The target is ribosome-binding factor A from Clostridia.

Target sequence: MKEKREKRLEKEFRKNIYELLTSKIKNPYITEMFAITAVTVTSDLETADVYVSVFSGSEEAKQRTFEAIASSAGEVRTLLSREMRIRTVPKLNFKKDESFAYGAKIDKIIDGFTYGEHNDDN

Starting nanobody, numbered sequentially along the chain: QLQLVESGGGLVQAGGSMRLSCAASGTISGFLMGWHRQAPGKQRELVAKIFRDVTTYDDSVKGRFTISRDNTKNTVYLQMNSLKVEDTAVYYCAAANFGGDVTLYWGQGTQVTVSS

Predicted complex (target, then binder):
């Protein structure tokens, strides 16, 4: 069972990695909307699995965006040490989120953003 | 809990220009930001959106409207040029965050009236 420190660190990684990918990483192939759905660190803090959901109507664009995010792992790791003021930042392994539970919540928000006016008539 | 306040609306003649601003009460870095409008008797529609540096526009405004963001000022803009009477609407700022709690926020709107 993970300690409270590890769970707090995982939440901070999730927030900070998302912020870095959206505001600091300039890779032009990150074209689709995405979320960091979970971060899991090992107890020795050597590695972190970073789960990503990408949102697009195009499977090709989803894959391209995921690959661009994953290829940014080294740069994200470097920036993360500055943002979180931790001595050692784990190696980042980006993985696709194959779970659909979190995705339904995000799809509802994306639909609300996209269509705006649908709740009055349907 | 993010608050969005639109400003810059008003009365303008057709062919004119206007710039709308949406001031956020907190950081908008990482947010999907957008401008929507609702004309009298019509459904609210997405006009423009921006995620990171990727912008998307409704066909009716392409080439005339430009969305932009300044993350240091927590502000999103809509520059509207070559305004037409059919652009008359209440314009709403919207924000969606996927980096923490997944939430959709709306502003209260600003009226834009284009006179012929």
């Amino acid at each position: 069972m993970k300690e409270k420190r590890e769970k707090r660190l995982e939440k901070e990684f999730r927030k900070n990695i998302y912020e870095l990918l959206t505001s600091k990483i300039k890779n032009p192939y990150i074209t689709e909307m995405f979320a960091i759905t979970a971060v899991t660190v090992t107890s020795d803090l050597e590695t972190a699995d970073v789960y990503v959901s990408v949102f697009s109507g195009s499977e090709e664009a989803k894959q391209r965006t995921f690959e661009a995010i994953a290829s940014s792992a080294g740069e994200v790791r470097t920036l993360l040490s500055r943002e979180m003021r931790i001595r050692t930042v784990p190696k980042l392994n980006f993985k696709k989120d194959e779970s659909f539970a979190y995705g339904a919540k995000i799809d509802k928000i994306i639909d609300g953003f996209t269509y705006g006016e649908h709740n009055d008539d349907n | 809990q993010l608050q969005l306040v639109e400003s810059g609306g008003g009365l303008v003649q057709a062919g004119g220009s206007m710039r709308l601003s949406c001031a956020a009460s907190g950081t908008i870095s990482g947010f999907l930001m957008g401008w929507h409008r609702q004309a009298p008797g019509k459904q609210r529609e997405l006009v423009a959106k921006i995620f990171r540096d990727v912008t998307t526009y409704d066909d009716s405004v392409k080439g005339r409207f430009t969305i932009s963001r300044d993350n240091t000022k927590n502000t999103v803009y809509l520059q509207m040029n070559s305004l037409k009477v059919e652009d008359t609407a209440v314009y709403y700022c919207a924000a969606a965050n996927f980096g923490g709690d997944v939430t959709l926020y709306w502003g209260q709107g600003t009226q834009v009236t284009v006179s012929s």

All structures and outcomes here are computed predictions, and none has been confirmed by experiment.

The first trial makes G30D and R52I, which presumably leave the binder far inferior to the starting design in binding the target. Binder R52 originally hydrogen-bonds to the backbone of target L21, I25, N27 and I30, while the G30 backbone bonds to target Y18. The variant cannot be placed reliably. An isoleucine side chain donates no hydrogen bonds, a likely cause, though the aspartate may contribute. The starting design remains the running best.

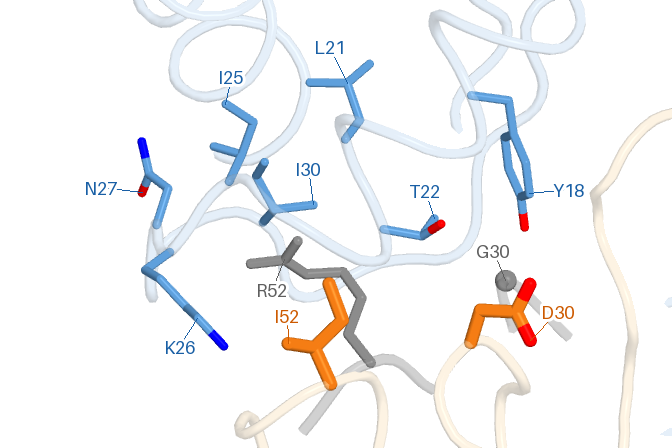
R52I and G30D, with old side chains in gray, new ones in orange, and target residues including Y18, L21, I25, N27 and I30 in blue. These views use one predicted model apiece and draw its polar contacts as dashes; the discussion ignores those that don't recur across predictions.

For S29K, F51Y and N97E together, the prediction is a large setback. Beforehand, binder S29 hydrogen-bonds to target E19, F51 lies against target T22, E32, M33 and F34, and N97 grazes target Y18. No dependable complex emerges afterward, so the two new charges and the added hydroxyl cannot be judged separately.

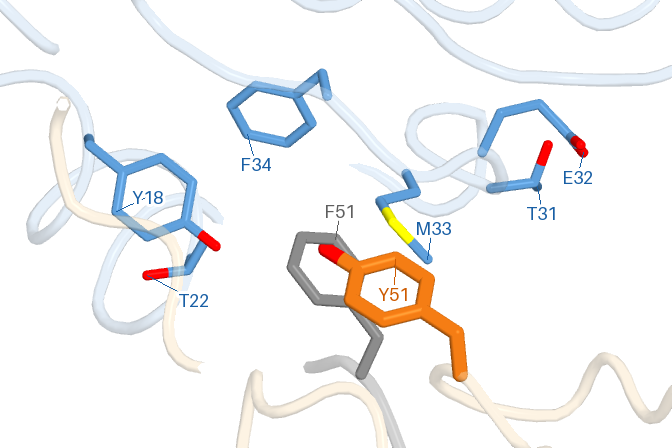
F51Y beside target T22, E32, M33 and F34.

With L32V and A96M, the binder is predicted to hold the target more firmly. In CDR1, valine keeps leucine's contacts with target M33 and F113. In CDR3, methionine reaches target M33, I109, I110 and F113, a hydrophobic patch that alanine only skims. Either the shorter side chain at 32 or the added packing at 96 could be responsible, and both substitutions are carried forward.

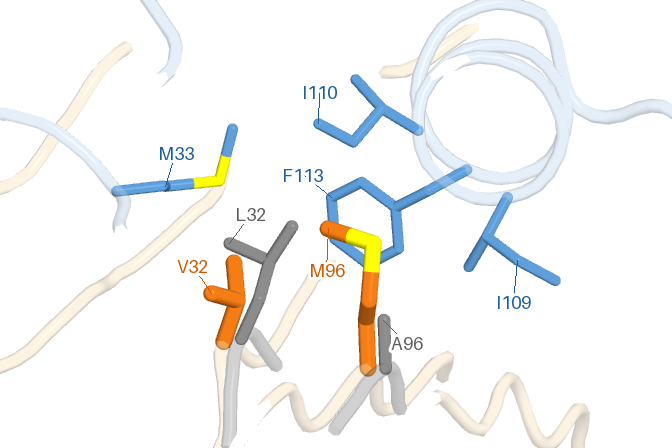
A96M and L32V with target M33, I109, I110 and F113.

If S29K and K49W are made in this binder, predicted binding falls sharply. Binder position 29 loses its hydrogen bond to target E19. Where binder K49 rests on target F113, the tryptophan meets target F55, S56 and F100 in a different binding orientation, which suggests that the original arrangement accommodates its rigid ring poorly.

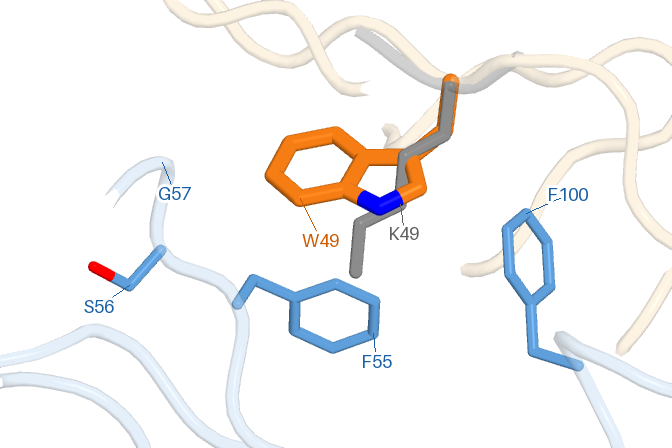
K49W near target F55, S56 and F100, with the old binder laid onto the new pose.

The thing to know about V32A with M96A is that the pair leaves the modelled interaction about as strong as before. Both alanines touch target F113 but give up the other packing at their positions. Elsewhere, binder L46 and V47 pick up target Y115, which may compensate. The running best keeps V32 and M96.

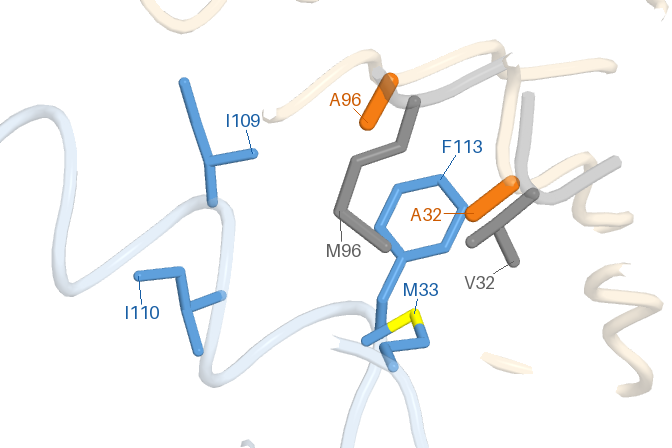
M96A and V32A with target M33, I109, I110 and F113.

Against the target, the variant with R52S and G99L is predicted to perform far worse than the running best. It finds no reliable placement. Serine is probably too short to reach the target backbone groups that binder R52 ties together. Binder G99 only brushes target R14, K15 and Y18, and the effect of leucine there is unresolved.

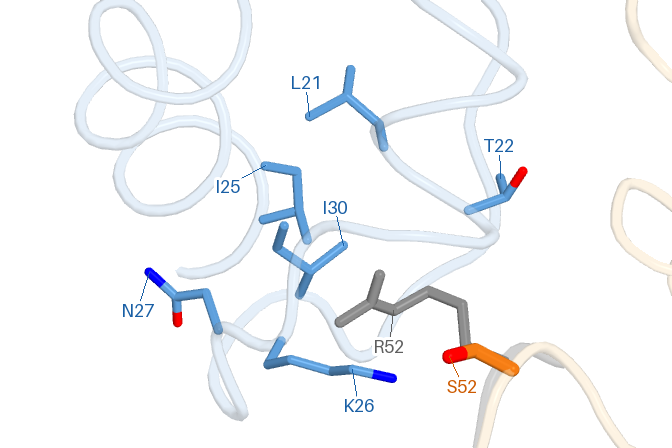
R52S near target L21, I25, N27 and I30, with the variant laid onto the earlier design's pose.

In terms of binding, V54H and G99F presumably put the binder on par with the running best. Histidine lies against target T31 just as valine does, and phenylalanine turns a glancing contact with target Y18 into packing. The extra aromatic contact brings no evident net gain, and neither substitution is kept.

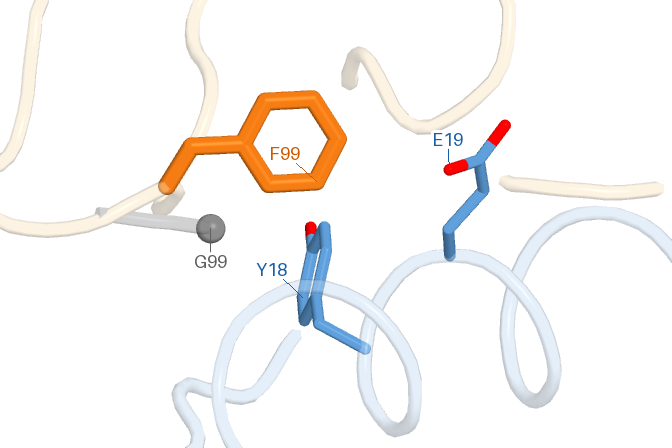
G99F beside target Y18 and E19.

For K49W with G99V, the computed result is a severe setback. In the running best, binder K49 lies on target F113 and G99 sits lightly against the target helix bearing Y18, but the variant has no trustworthy pose. K49W has now fared badly with two different partners, making it the likelier culprit.

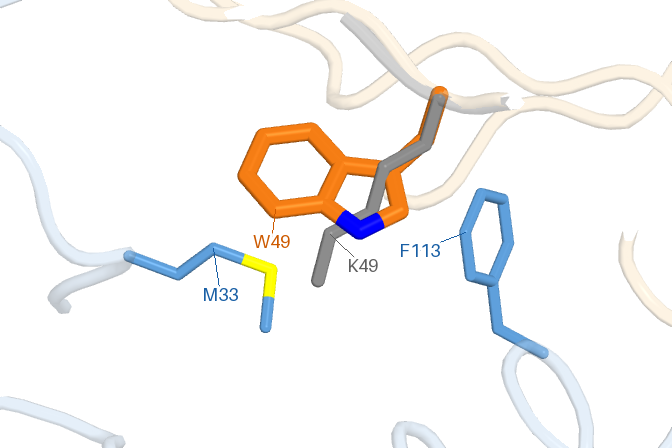
K49W near target M33 and F113, with the variant laid onto the earlier design's pose.

With R52N and N97D, the binder is expected to hold the target far less firmly. Asparagine at 52 merely grazes target T22 and I30, and the arginine's hydrogen bonds are gone, probably because the amide lacks the reach. Aspartate at 97 loses even the faint contact with target Y18.

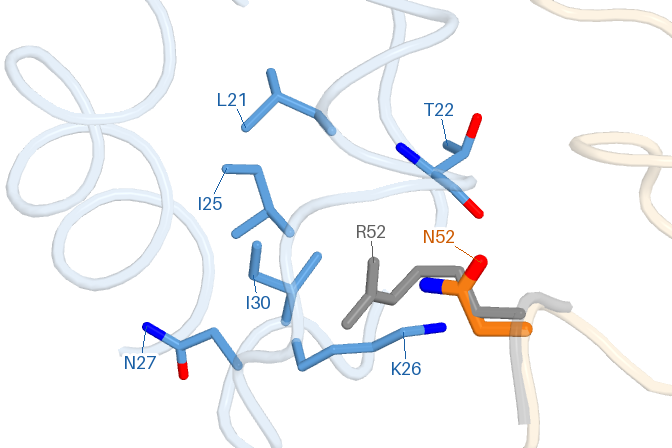
R52N with target L21, T22, I25, N27 and I30.

If G30F and M96A are made, predicted binding goes up. Binder position 30 trades a backbone hydrogen bond to target Y18 for packing against target E19. Alanine at 96 retains only target F113, whose backbone now bonds to binder K49 in place of H36. The new ring plausibly helps by covering the aliphatic part of the glutamate, although its effect is not isolated. The running best now has F30, V32 and the original A96.

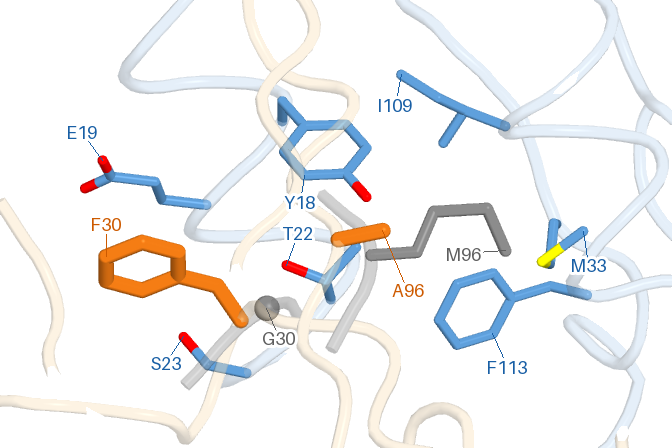
M96A and G30F with target Y18, E19, M33, I109 and F113.

R52K combined with Y57L greatly weakens the modelled interaction. No convincing complex forms. Binder Y57 has only a marginal contact with target Y115 to lose, so suspicion falls on position 52. Lysine preserves the charge but lacks arginine's flat guanidinium group, which can donate hydrogen bonds to several backbone carbonyls across a broad edge.

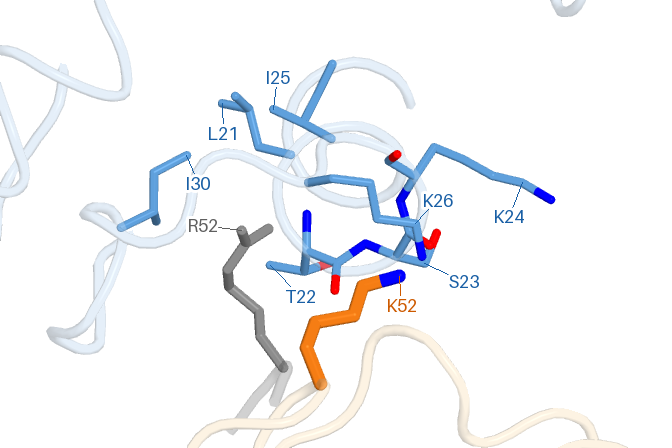
R52K near target L21, T22, I25 and I30, with the variant laid onto the earlier design's pose.

The variant carrying M33L, G34I and G99F is computed to perform far worse than the running best. Binder positions 33 and 34 initially skim target F113. Afterward L33 has no stable contact, I34 meets target I110, and F99 covers target R14, K15 and Y18. The binder shifts, and its K49 loses hold of target F113. Since G99F was tolerated earlier, the CDR1 substitutions are the more probable cause.

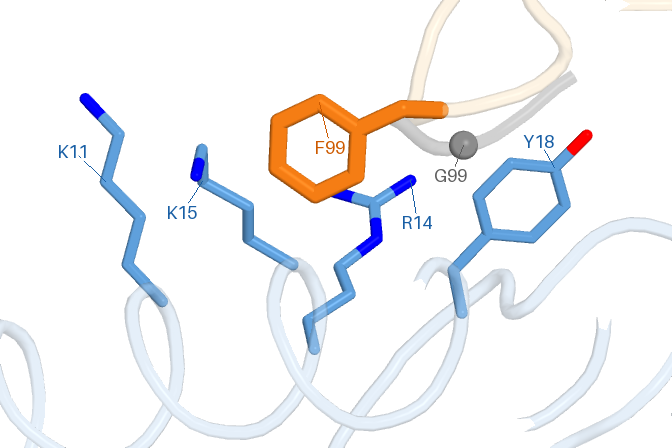
G99F with target K11, R14, K15 and Y18.

F30G, V32L and V102P presumably make the binder far inferior to the running best. The two reversions restore the starting CDR1 contacts, giving up the packing on target E19. Proline at 102 keeps target I106 and exchanges target I109 for Y102 and K105. The loss may come from undoing the CDR1 changes, so it says little about proline itself.

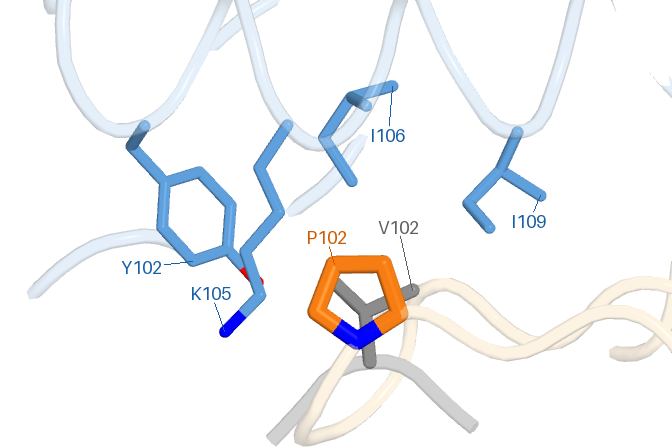
Binder V102P with target Y102, K105, I106 and I109.

For N97H, F98L and V102P, the prediction is an improvement. Where asparagine hardly reaches target Y18, histidine lies against target K15, Y18 and E19 and hydrogen-bonds to E19. Leucine at 98 keeps target Y18, A35 and I109, swaps F55 and I110 for F34 and I106, and forms a main-chain hydrogen bond with the backbone of target I36. The smaller side chain may let CDR3 approach that strand. Proline retains only target I106. All three substitutions share the credit and enter the running best.

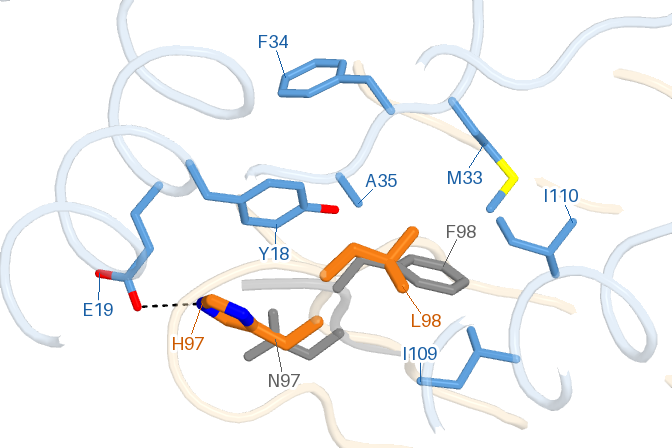
F98L and N97H with target Y18, E19, F34, A35 and I109.

With F30L, R52N and Y57H, the binder is predicted to hold the target much less firmly. Leucine preserves the packing on target E19, but asparagine again makes none of the arginine's hydrogen bonds, and binder position 57 loses its backbone bond to target Y115. The lost polar contacts are the likeliest explanation.

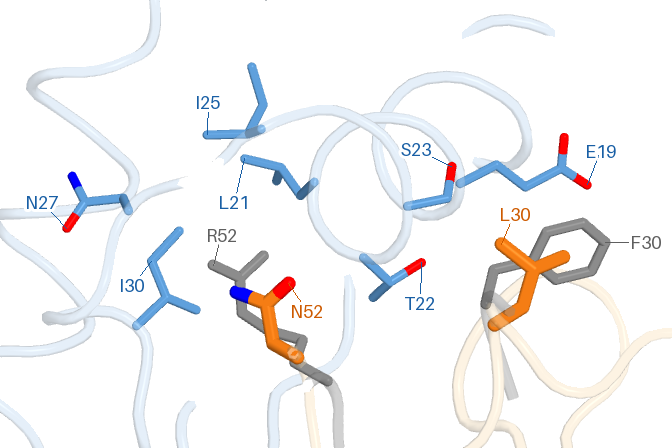
R52N and F30L with target E19, L21, I25, N27 and I30.

If M33W, F51Y and D58Y are made, expected binding goes down. Binder position 33 still scarcely meets target F113, and position 58 still rests on target Y115. Tyrosine at 51 keeps most of phenylalanine's contacts but drops target T31, while binder L98 loses target I106. These small changes do not clearly explain the decline.

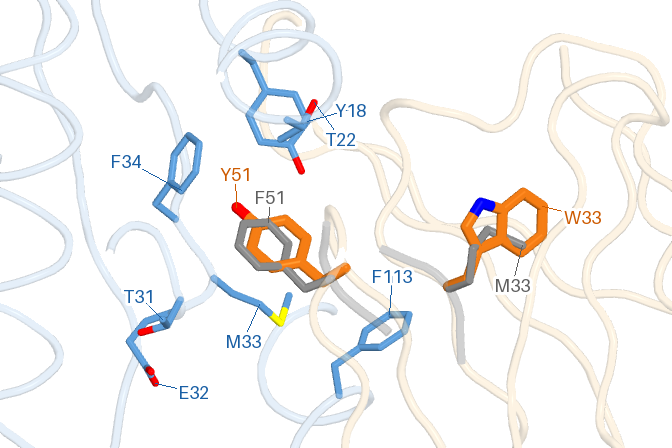
Binder F51Y and M33W with target T22, T31, E32, M33, F34 and F113.

The pairing of L98Y and G100V weakens the predicted interaction. Tyrosine packs widely and gains a backbone bond to target Y18, but forfeits the main-chain bond with target I36. Valine touches target K11 and K15 in place of glycine's backbone bond to target R14, and binder H97 loses its bond to target E19. Added bulk seems to disturb the hydrogen bonding of CDR3.

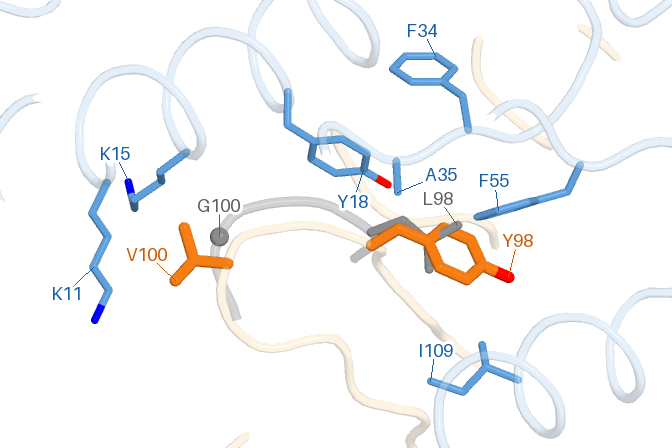
L98Y and G100V with target K11, K15, Y18, A35, F55 and I109.

The variant with D58E and L98W is modelled as performing far worse than the running best. Glutamate loses the aspartate's contact with target Y115. Tryptophan gives up the bond to target I36 and settles among target F34, A35, F55, Y102 and I106, with the binder docked differently. The indole may be too large for the site as leucine occupies it.

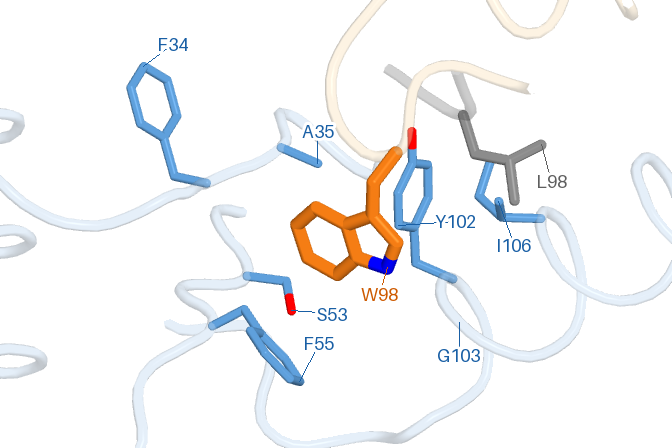
L98W near target F34, A35, F55, Y102 and I106, with the old binder laid onto the new pose.

V32P, T56L and G100S presumably leave the binder far inferior to the running best. Proline keeps valine's contacts with target M33 and F113, though it may strain the binder's backbone. Leucine still touches target Y115 but loses both of threonine's hydrogen bonds to it, and serine loses glycine's bond to target R14. Any of the three could contribute.

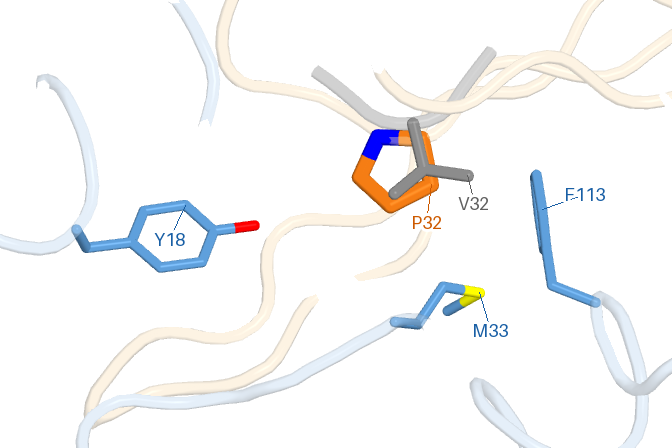
V32P with target Y18, M33 and F113.

The best design overall carries G30F, L32V, N97H, F98L and V102P, and is predicted to bind far better than the starting nanobody.

Final sequence: QLQLVESGGGLVQAGGSMRLSCAASGTISFFVMGWHRQAPGKQRELVAKIFRDVTTYDDSVKGRFTISRDNTKNTVYLQMNSLKVEDTAVYYCAAAHLGGDPTLYWGQGTQVTVSS

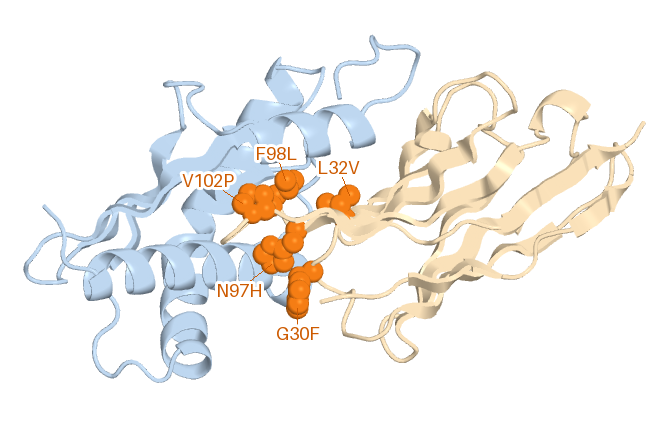
The final complex, with the target in pale blue, the binder in pale orange, and side chains that differ from the start as orange spheres.

The predictions most consistently favor arginine at binder position 52, where it bonds to the backbone of target L21, I25, N27 and I30. Every variant that replaces it fares far worse, even with lysine, although each carries other substitutions too. Beside it, they favor phenylalanine at 51 against target T22 and T31 through F34. Target F113 is best surrounded by binder V32, H36, L46, K49 and A96, with no need for a long side chain at 96, while the binder's K49, T56 and Y57 supply hydrogen bonds to target Y115.

Along the target helix bearing Y18 and E19, the favored design offers phenylalanine at 30 and a histidine at 97 that both packs and hydrogen-bonds. At 98 it has a medium-sized hydrophobic residue, leucine, whose backbone pairs with target I36, followed by glycine at 100 and proline at 102. The predictions argue against tryptophan at 49, tyrosine or tryptophan at 98, and combinations that give up the hydrogen bonds at 52, 56, 98 or 100, even where they add packing.